# Side-chain variants of a minibinder against a Flavobacteriaceae DnaA-like protein

Target, a DnaA-like protein from Flavobacteriaceae (possibly a single domain): MKKTAHDYHDLQQSIDSLIGKFGLQKTIEVIDSLTSNTELTTQDKEKVKLLLVFIISQSIEVFDLKEENFYTSSVQEYREARMSCYYLLKKYTDSSYAKIGESFNQSKRAILYNYHKCDEILSIPQFYKPFVEKFKILENNIINFIAKLN

Starting minibinder, 63 residues: SSEEELEALMKARSSLIKALERIASAKGGEDNRKAIEEAIRALEAYFQAKDDYRDAVNREEQQ

This is the structural model for those sequences.
Amino acid sequence: MKKTAHDYHDLQQSIDSLIGKFGLQKTIEVIDSLTSNTELTTQDKEKVKLLLVFIISQSIEVFDLKEENFYTSSVQEYREARMSCYYLLKKYTDSSYAKIGESFNQSKRAILYNYHKCDEILSIPQFYKPFVEKFKILENNIINFIAKLN
Amino acid sequence: SSEEELEALMKARSSLIKALERIASAKGGEDNRKAIEEAIRALEAYFQAKDDYRDAVNREEQQ
């Protein structure tokens, strides 16, 4: 017999109490909010932060950059690395453009522009071979990392 | 002086990057879980060190 402080009957009584206080519809909304926000959302937030740091670290390494200049340099390789980060964060997380911009001190509009620019470049890769080669290495590293996170 | 806080930040950053590398090289199962737990602790330490450095810089600018 497994250890339990409560059984299903106790749970049902608690739900009935909530329904009595707030009504059926509101009770459903509260329960749905708790199940969507407590376990998975908390783990997703921490895992998304780990992924963010990993994406930045890998972009600096793959593009052979200096971290001290990563956020501010206007050199093409730095701009390409940052653009790759925005694109991959949008592709592999549910983060909004505004949320991504907070991490890079960039406006939502700047992130959106770079996302679409990257998407265009990837649609004609034969004209951007050195970038696309680095992007593919970076994306593969990220896919493998996400597999480890689950 | 904010130099002590900068050094602590750079050390925390190095530890975080090493923890991320351990996730990337983890062998699955419990090894993954342990690597993730360690990385989360390293992440928290890194953000704390960032806040400490920022606060130290702000105090110097207030002088």

The site is a helical surface of the target, where hydrophobic Leu50, Val53, Phe54, Phe145 and Leu149 lie alongside charged Glu46, Lys49, Glu67 and Lys148. The binder meets it with two helices and their connecting loop. All structures and binding outcomes described here are computed, and none comes from measurement. Each variant is compared with its parent, the best design up to that point.

## Helix 1 and the adjoining loop

The S15K edit replaces binder Ser15, which has no steady contact with the target. The variant is predicted to gain affinity and becomes the parent. Lys15 also lacks a steady partner, so the contacts do not explain the gain.

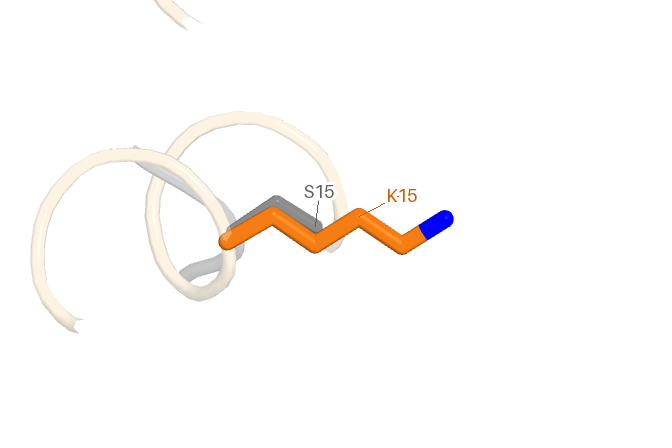
Close-up of S15K, with the old side chain gray and the new one orange; target residues, blue in the close-ups, are here too distant to be drawn. Each close-up shows one of several predicted models, with close polar atoms joined by dashes; some don't hold up in repeat predictions, and the text doesn't count them.

E21N changes binder Glu21, which likewise makes no lasting contact. The modelled effect on binding is strongly favorable, and the edit is carried forward. Asn21 grazes target Phe54 and Gln58. Such light contact hardly accounts for so large a gain, which may owe more to removing a charge beside a hydrophobic surface.

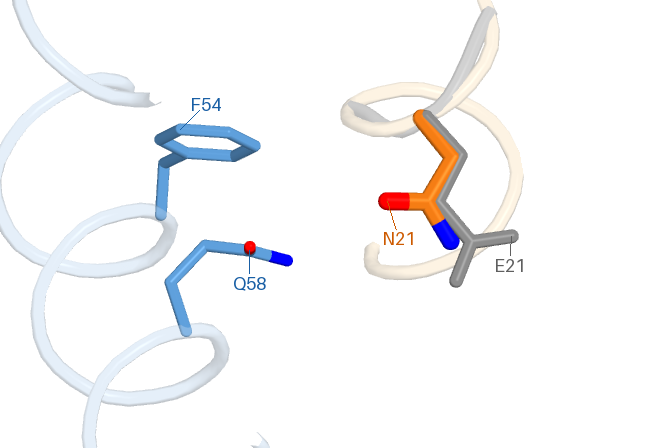
E21N with target Phe54 and Gln58.

A24Q lengthens binder Ala24, which rests against target Phe54 and forms a backbone hydrogen bond to target Lys148. Introducing it is expected to lower binding sharply, and the parent stands. Gln24 still meets Phe54, but the hydrogen bond is lost, perhaps because the longer side chain holds the end of the helix away from the target.

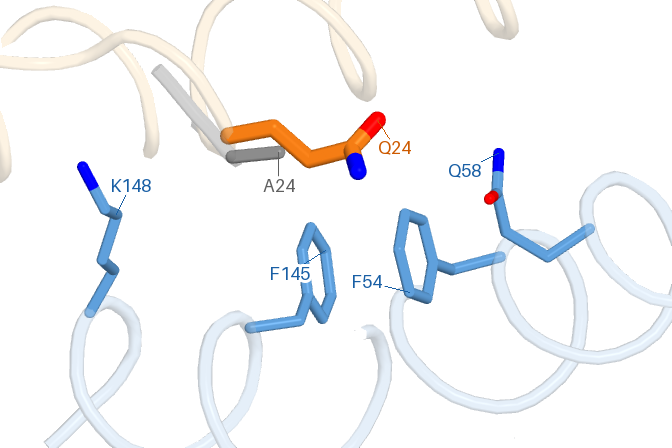
A24Q with target Phe54, Gln58, Phe145 and Lys148.

N21F puts an aromatic ring in place of binder Asn21, which lightly touches target Phe54 and Gln58. Compared with the parent, this binder shows a large loss of predicted affinity, so Asn21 stays. The variant cannot be placed on the target with confidence. Since asparagine outranks both glutamate and phenylalanine, the position seems to suit a compact, neutral, polar side chain.

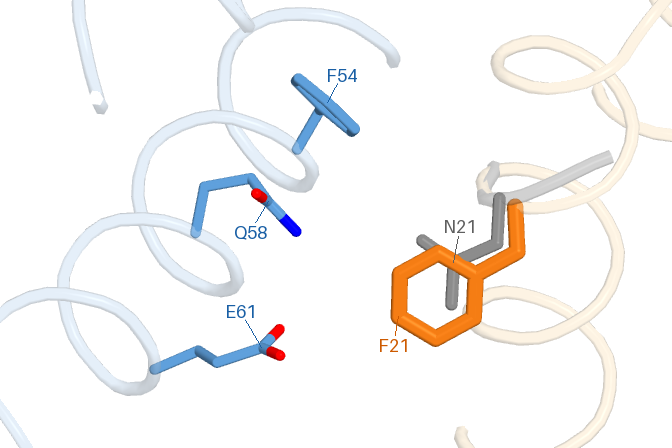
N21F with target Phe54, Gln58 and Glu61.

I23W enlarges binder Ile23, which nestles against target Phe145 and Leu149. Binding is computed to be much weaker than the parent's, and the edit is dropped. No reliable bound arrangement emerges; the indole ring is plausibly too large for the space that isoleucine fills.

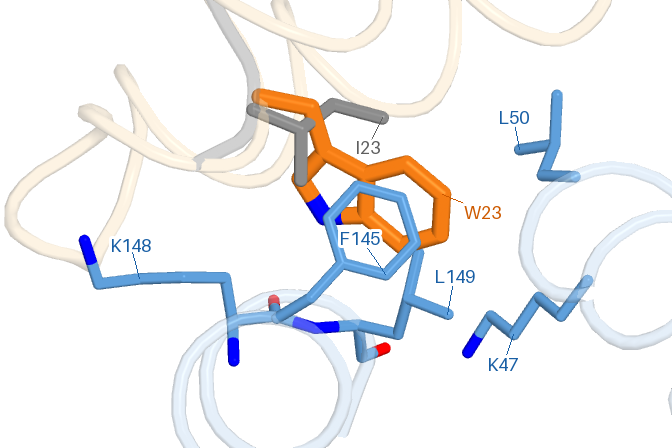
I23W laid onto the parent's pose, with target Leu50, Phe145, Lys148 and Leu149.

A26Y alters Ala26 in the binder's loop, whose backbone hydrogen-bonds to target Lys148. The variant roughly keeps its predicted affinity, and the parent is retained. Tyr26 preserves the bond, as is reasonable for a main-chain interaction. Binder Asn32 no longer lies against Lys148, apparently at little cost.

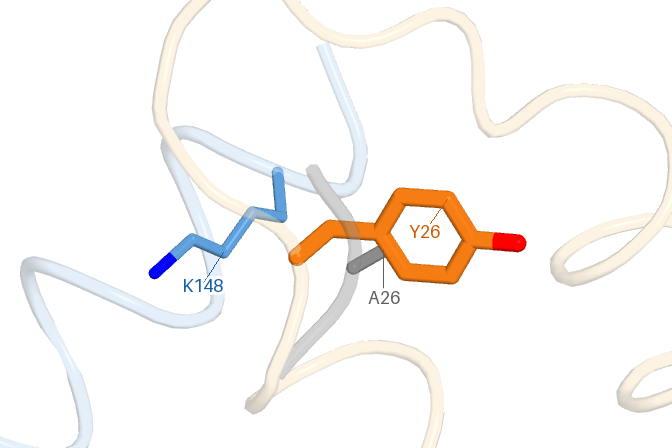
A26Y with target Lys148.

L20A shortens binder Leu20, which sits among target Leu50, Val53, Phe54 and Phe145. The predicted effect on binding is strongly detrimental, and leucine is kept. Ala20 only brushes those residues, so the edit probably leaves a cavity in the middle of the hydrophobic interface.

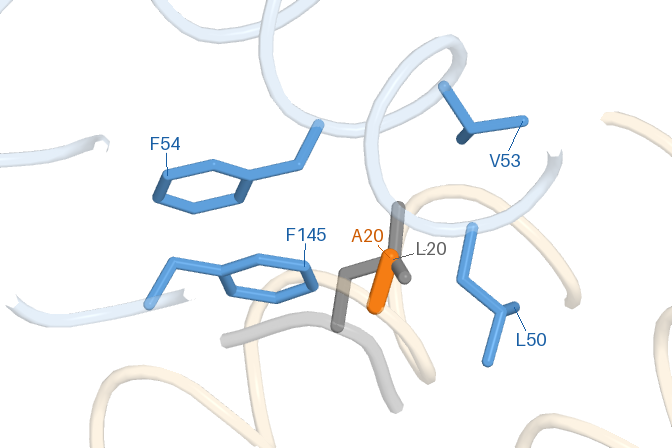
L20A with target Leu50, Val53, Phe54 and Phe145.

I23Y returns to binder Ile23 and its contact with target Phe145 and Leu149. Introducing tyrosine is expected to reduce binding greatly, and the parent is unchanged. The variant's placement is uncertain. As with tryptophan, a broad, rigid ring may not fit here.

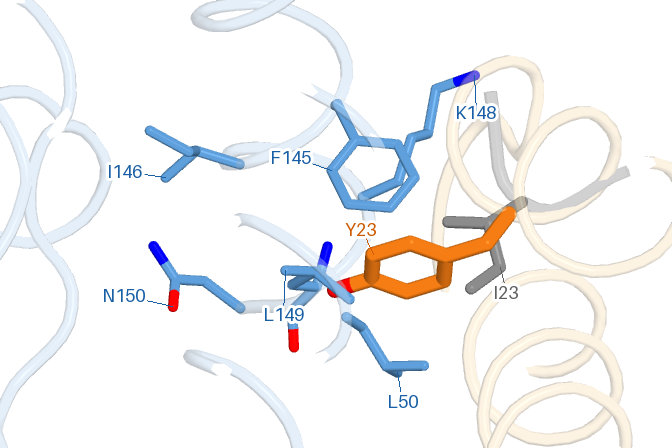
I23Y laid onto the parent's pose, with target residues including Leu50, Phe145 and Leu149.

I23M offers the same target residues, Phe145 and Leu149, a flexible, unbranched chain in place of binder Ile23. Relative to the parent, this binder shows a steep fall in modelled affinity, so Ile23 remains. Again no dependable pose is found. Methionine is hydrophobic and close to isoleucine in volume, which suggests that the position depends on isoleucine's compact, branched shape.

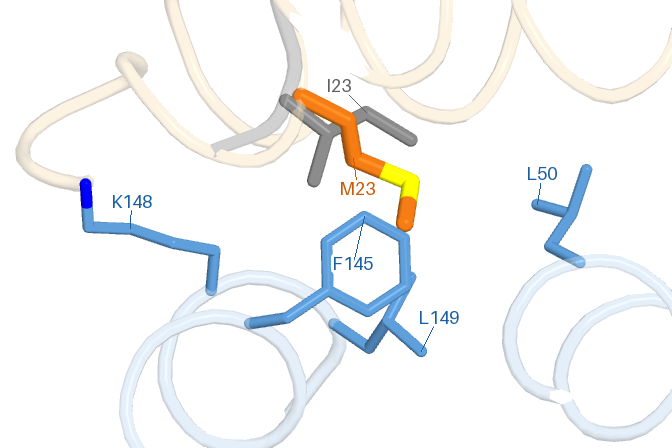
I23M laid onto the parent's pose, with target Leu50, Phe145, Lys148 and Leu149.

## Along both helices and the loop

F47E places a carboxylate on binder helix 2, where Phe47 makes only glancing contact with target Lys49. Computed binding improves, and this variant becomes the parent. Glu47 forms a salt bridge with Lys49, which is likely worth more than a loosely held ring. The gain comes even though binder Asn32 loses its packing against target Lys148.

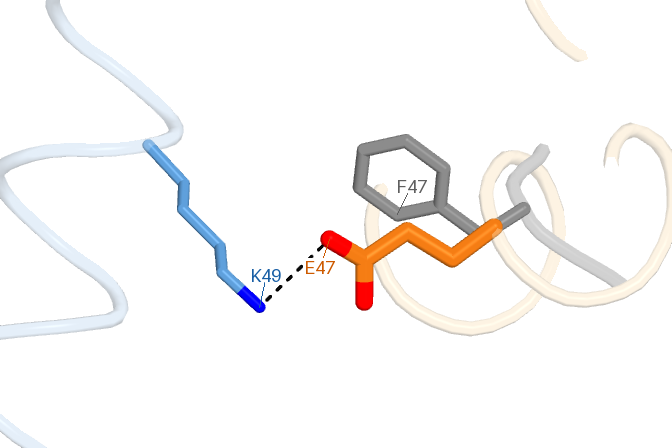
F47E with target Lys49.

G28P restricts the binder's loop at Gly28, which has no consistent target contact. The variant is predicted to keep about the same affinity and is not adopted. Pro28 also stays clear of the target, and the loop appears to tolerate its rigidity.

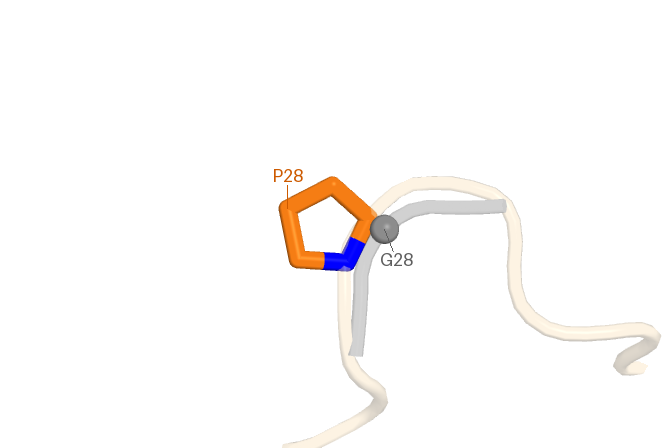
G28P, with no target residue near enough to be drawn.

L16V trims binder Leu16, which leans on target Val53 from helix 1. The modelled effect on binding is detrimental, and Leu16 is retained. Val16 scarcely reaches Val53, so the shorter chain probably leaves that surface less well covered. A new contact between binder Ile40 and target Leu50 does not make up the difference.

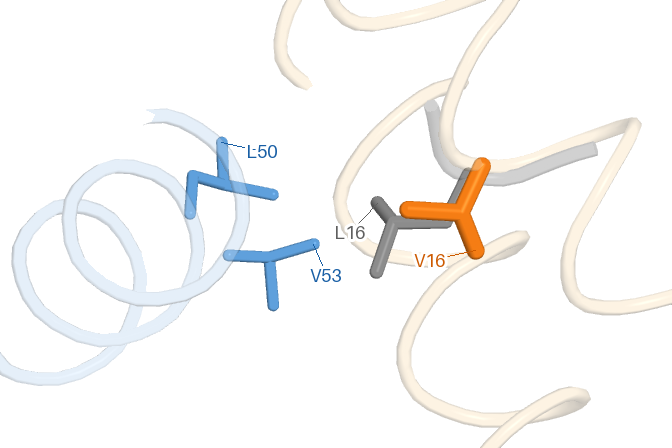
L16V with target Leu50 and Val53.

M10K adds a charge at binder Met10, a helix 1 residue without a steady target partner. Introducing it is expected to leave binding essentially intact, and the parent stands. Lys10 makes no lasting contact either, consistent with a position outside the interface.

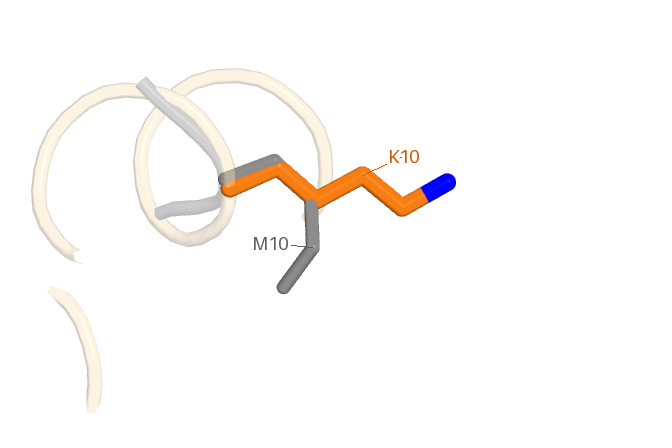
M10K, with no target residue within drawing range.

E47L substitutes leucine for binder Glu47, the salt-bridge partner of target Lys49. In comparison with the parent, this binder shows a loss of predicted affinity, and glutamate stays. Leu47 merely skims Lys49, as phenylalanine does. Both nonpolar residues rank below glutamate, pointing to the charge pair as the source of its advantage.

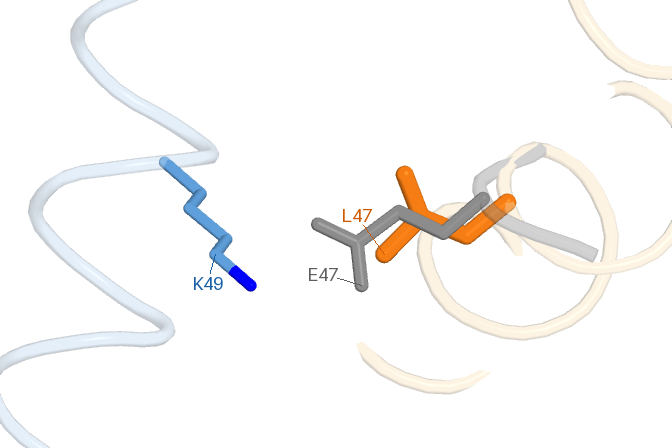
E47L with target Lys49.

## Around target Glu46 and Leu50

I40K changes binder Ile40, which lies against target Glu46 from helix 2. Computed binding is about level with the parent's, and the edit is not carried forward. Lys40 keeps the packing and adds a salt bridge to Glu46. The cost of desolvating and ordering a lysine may cancel the benefit of that pair.

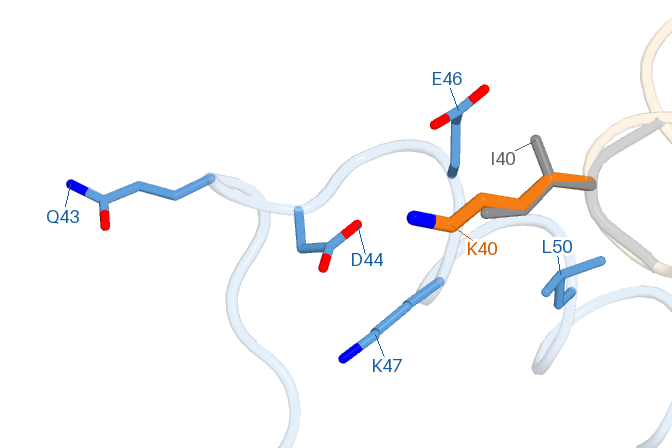
I40K with target Gln43, Asp44, Glu46, Lys47 and Leu50.

L20R brings arginine to binder Leu20's place among target Leu50, Val53, Phe54 and Phe145. The variant is predicted to lose much of its affinity and is set aside. It yields no trustworthy pose, probably because a long, charged chain is costly to bury in this patch. Together with L20A, this suggests a need for both bulk and nonpolar character.

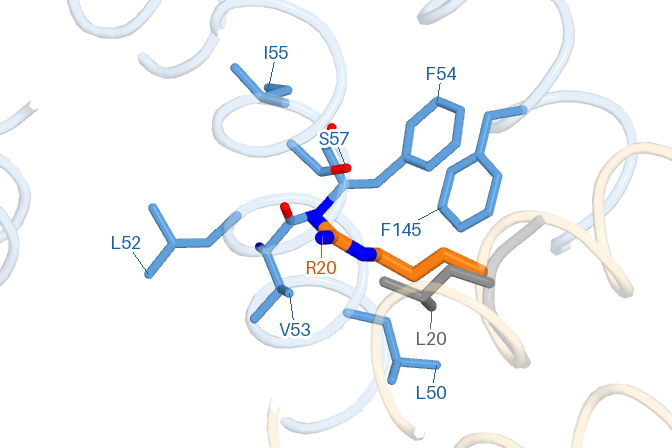
L20R laid onto the parent's pose, with target residues including Leu50, Val53, Phe54 and Phe145.

A39Y enlarges binder Ala39, which abuts target Leu50 from helix 2. The predicted effect on binding is strongly unfavorable, and alanine is kept. Tyr39 contacts target Leu50, Val53 and Phe145 and hydrogen-bonds to the Leu50 backbone, but the binder shifts. Its Ile23 gains a backbone hydrogen bond to target Lys148, while its Asn32 and Ile40 settle against target Lys148 and Leu50, respectively. Meanwhile binder Leu16 loses its packing with target Val53, and binder Leu20 with both Leu50 and Val53. The ring seems to displace these leucines from contacts worth more than the new ones.

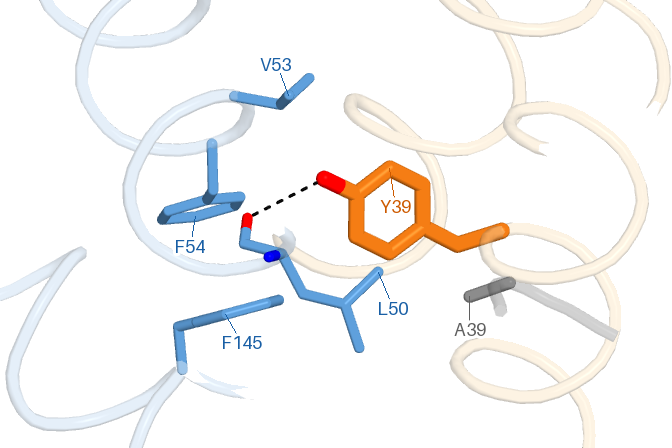
A39Y with target Leu50, Val53, Phe54 and Phe145.

## The interface as a whole

The best design carries S15K, E21N and F47E. It is predicted to bind far better than the starting design, and its interface is modelled with confidence.

Final sequence: SSEEELEALMKARSKLIKALNRIASAKGGEDNRKAIEEAIRALEAYEQAKDDYRDAVNREEQQ

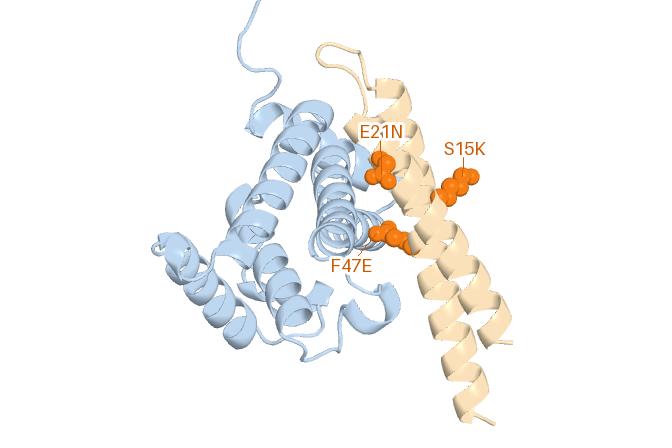
The final complex, with the target pale blue, the binder pale orange and the side chains that differ from the start as orange spheres.

The predictions favor a closely fitted aliphatic core. Binder Leu20 covers target Leu50, Val53, Phe54 and Phe145, binder Ile23 supplies a branched chain against target Phe145 and Leu149, and binder Leu16 has the length to reach target Val53. Alanine is favored at binder positions 24 and 39, where the helices appear to need a close approach.

Around this core, the predictions favor neutral, polar Asn21 on the binder and an acidic residue at position 47 to pair with target Lys49. Binder Lys15 is also preferred, for no evident structural reason. The modelled interface further includes hydrogen bonds from binder Ala24, Ala26 and Asn32 to target Lys148, and a salt bridge, untested by any edit, from binder Arg13 to target Glu67. Binder positions 10, 26, 28 and 40 tolerate the substitutions tried.

The changes to avoid, by these predictions, are shortening Leu16 or Leu20, placing a charge at position 20, exchanging Ile23 for a ring or an unbranched chain, adding bulk at 24 or 39, putting glutamate or phenylalanine at 21, and making position 47 nonpolar.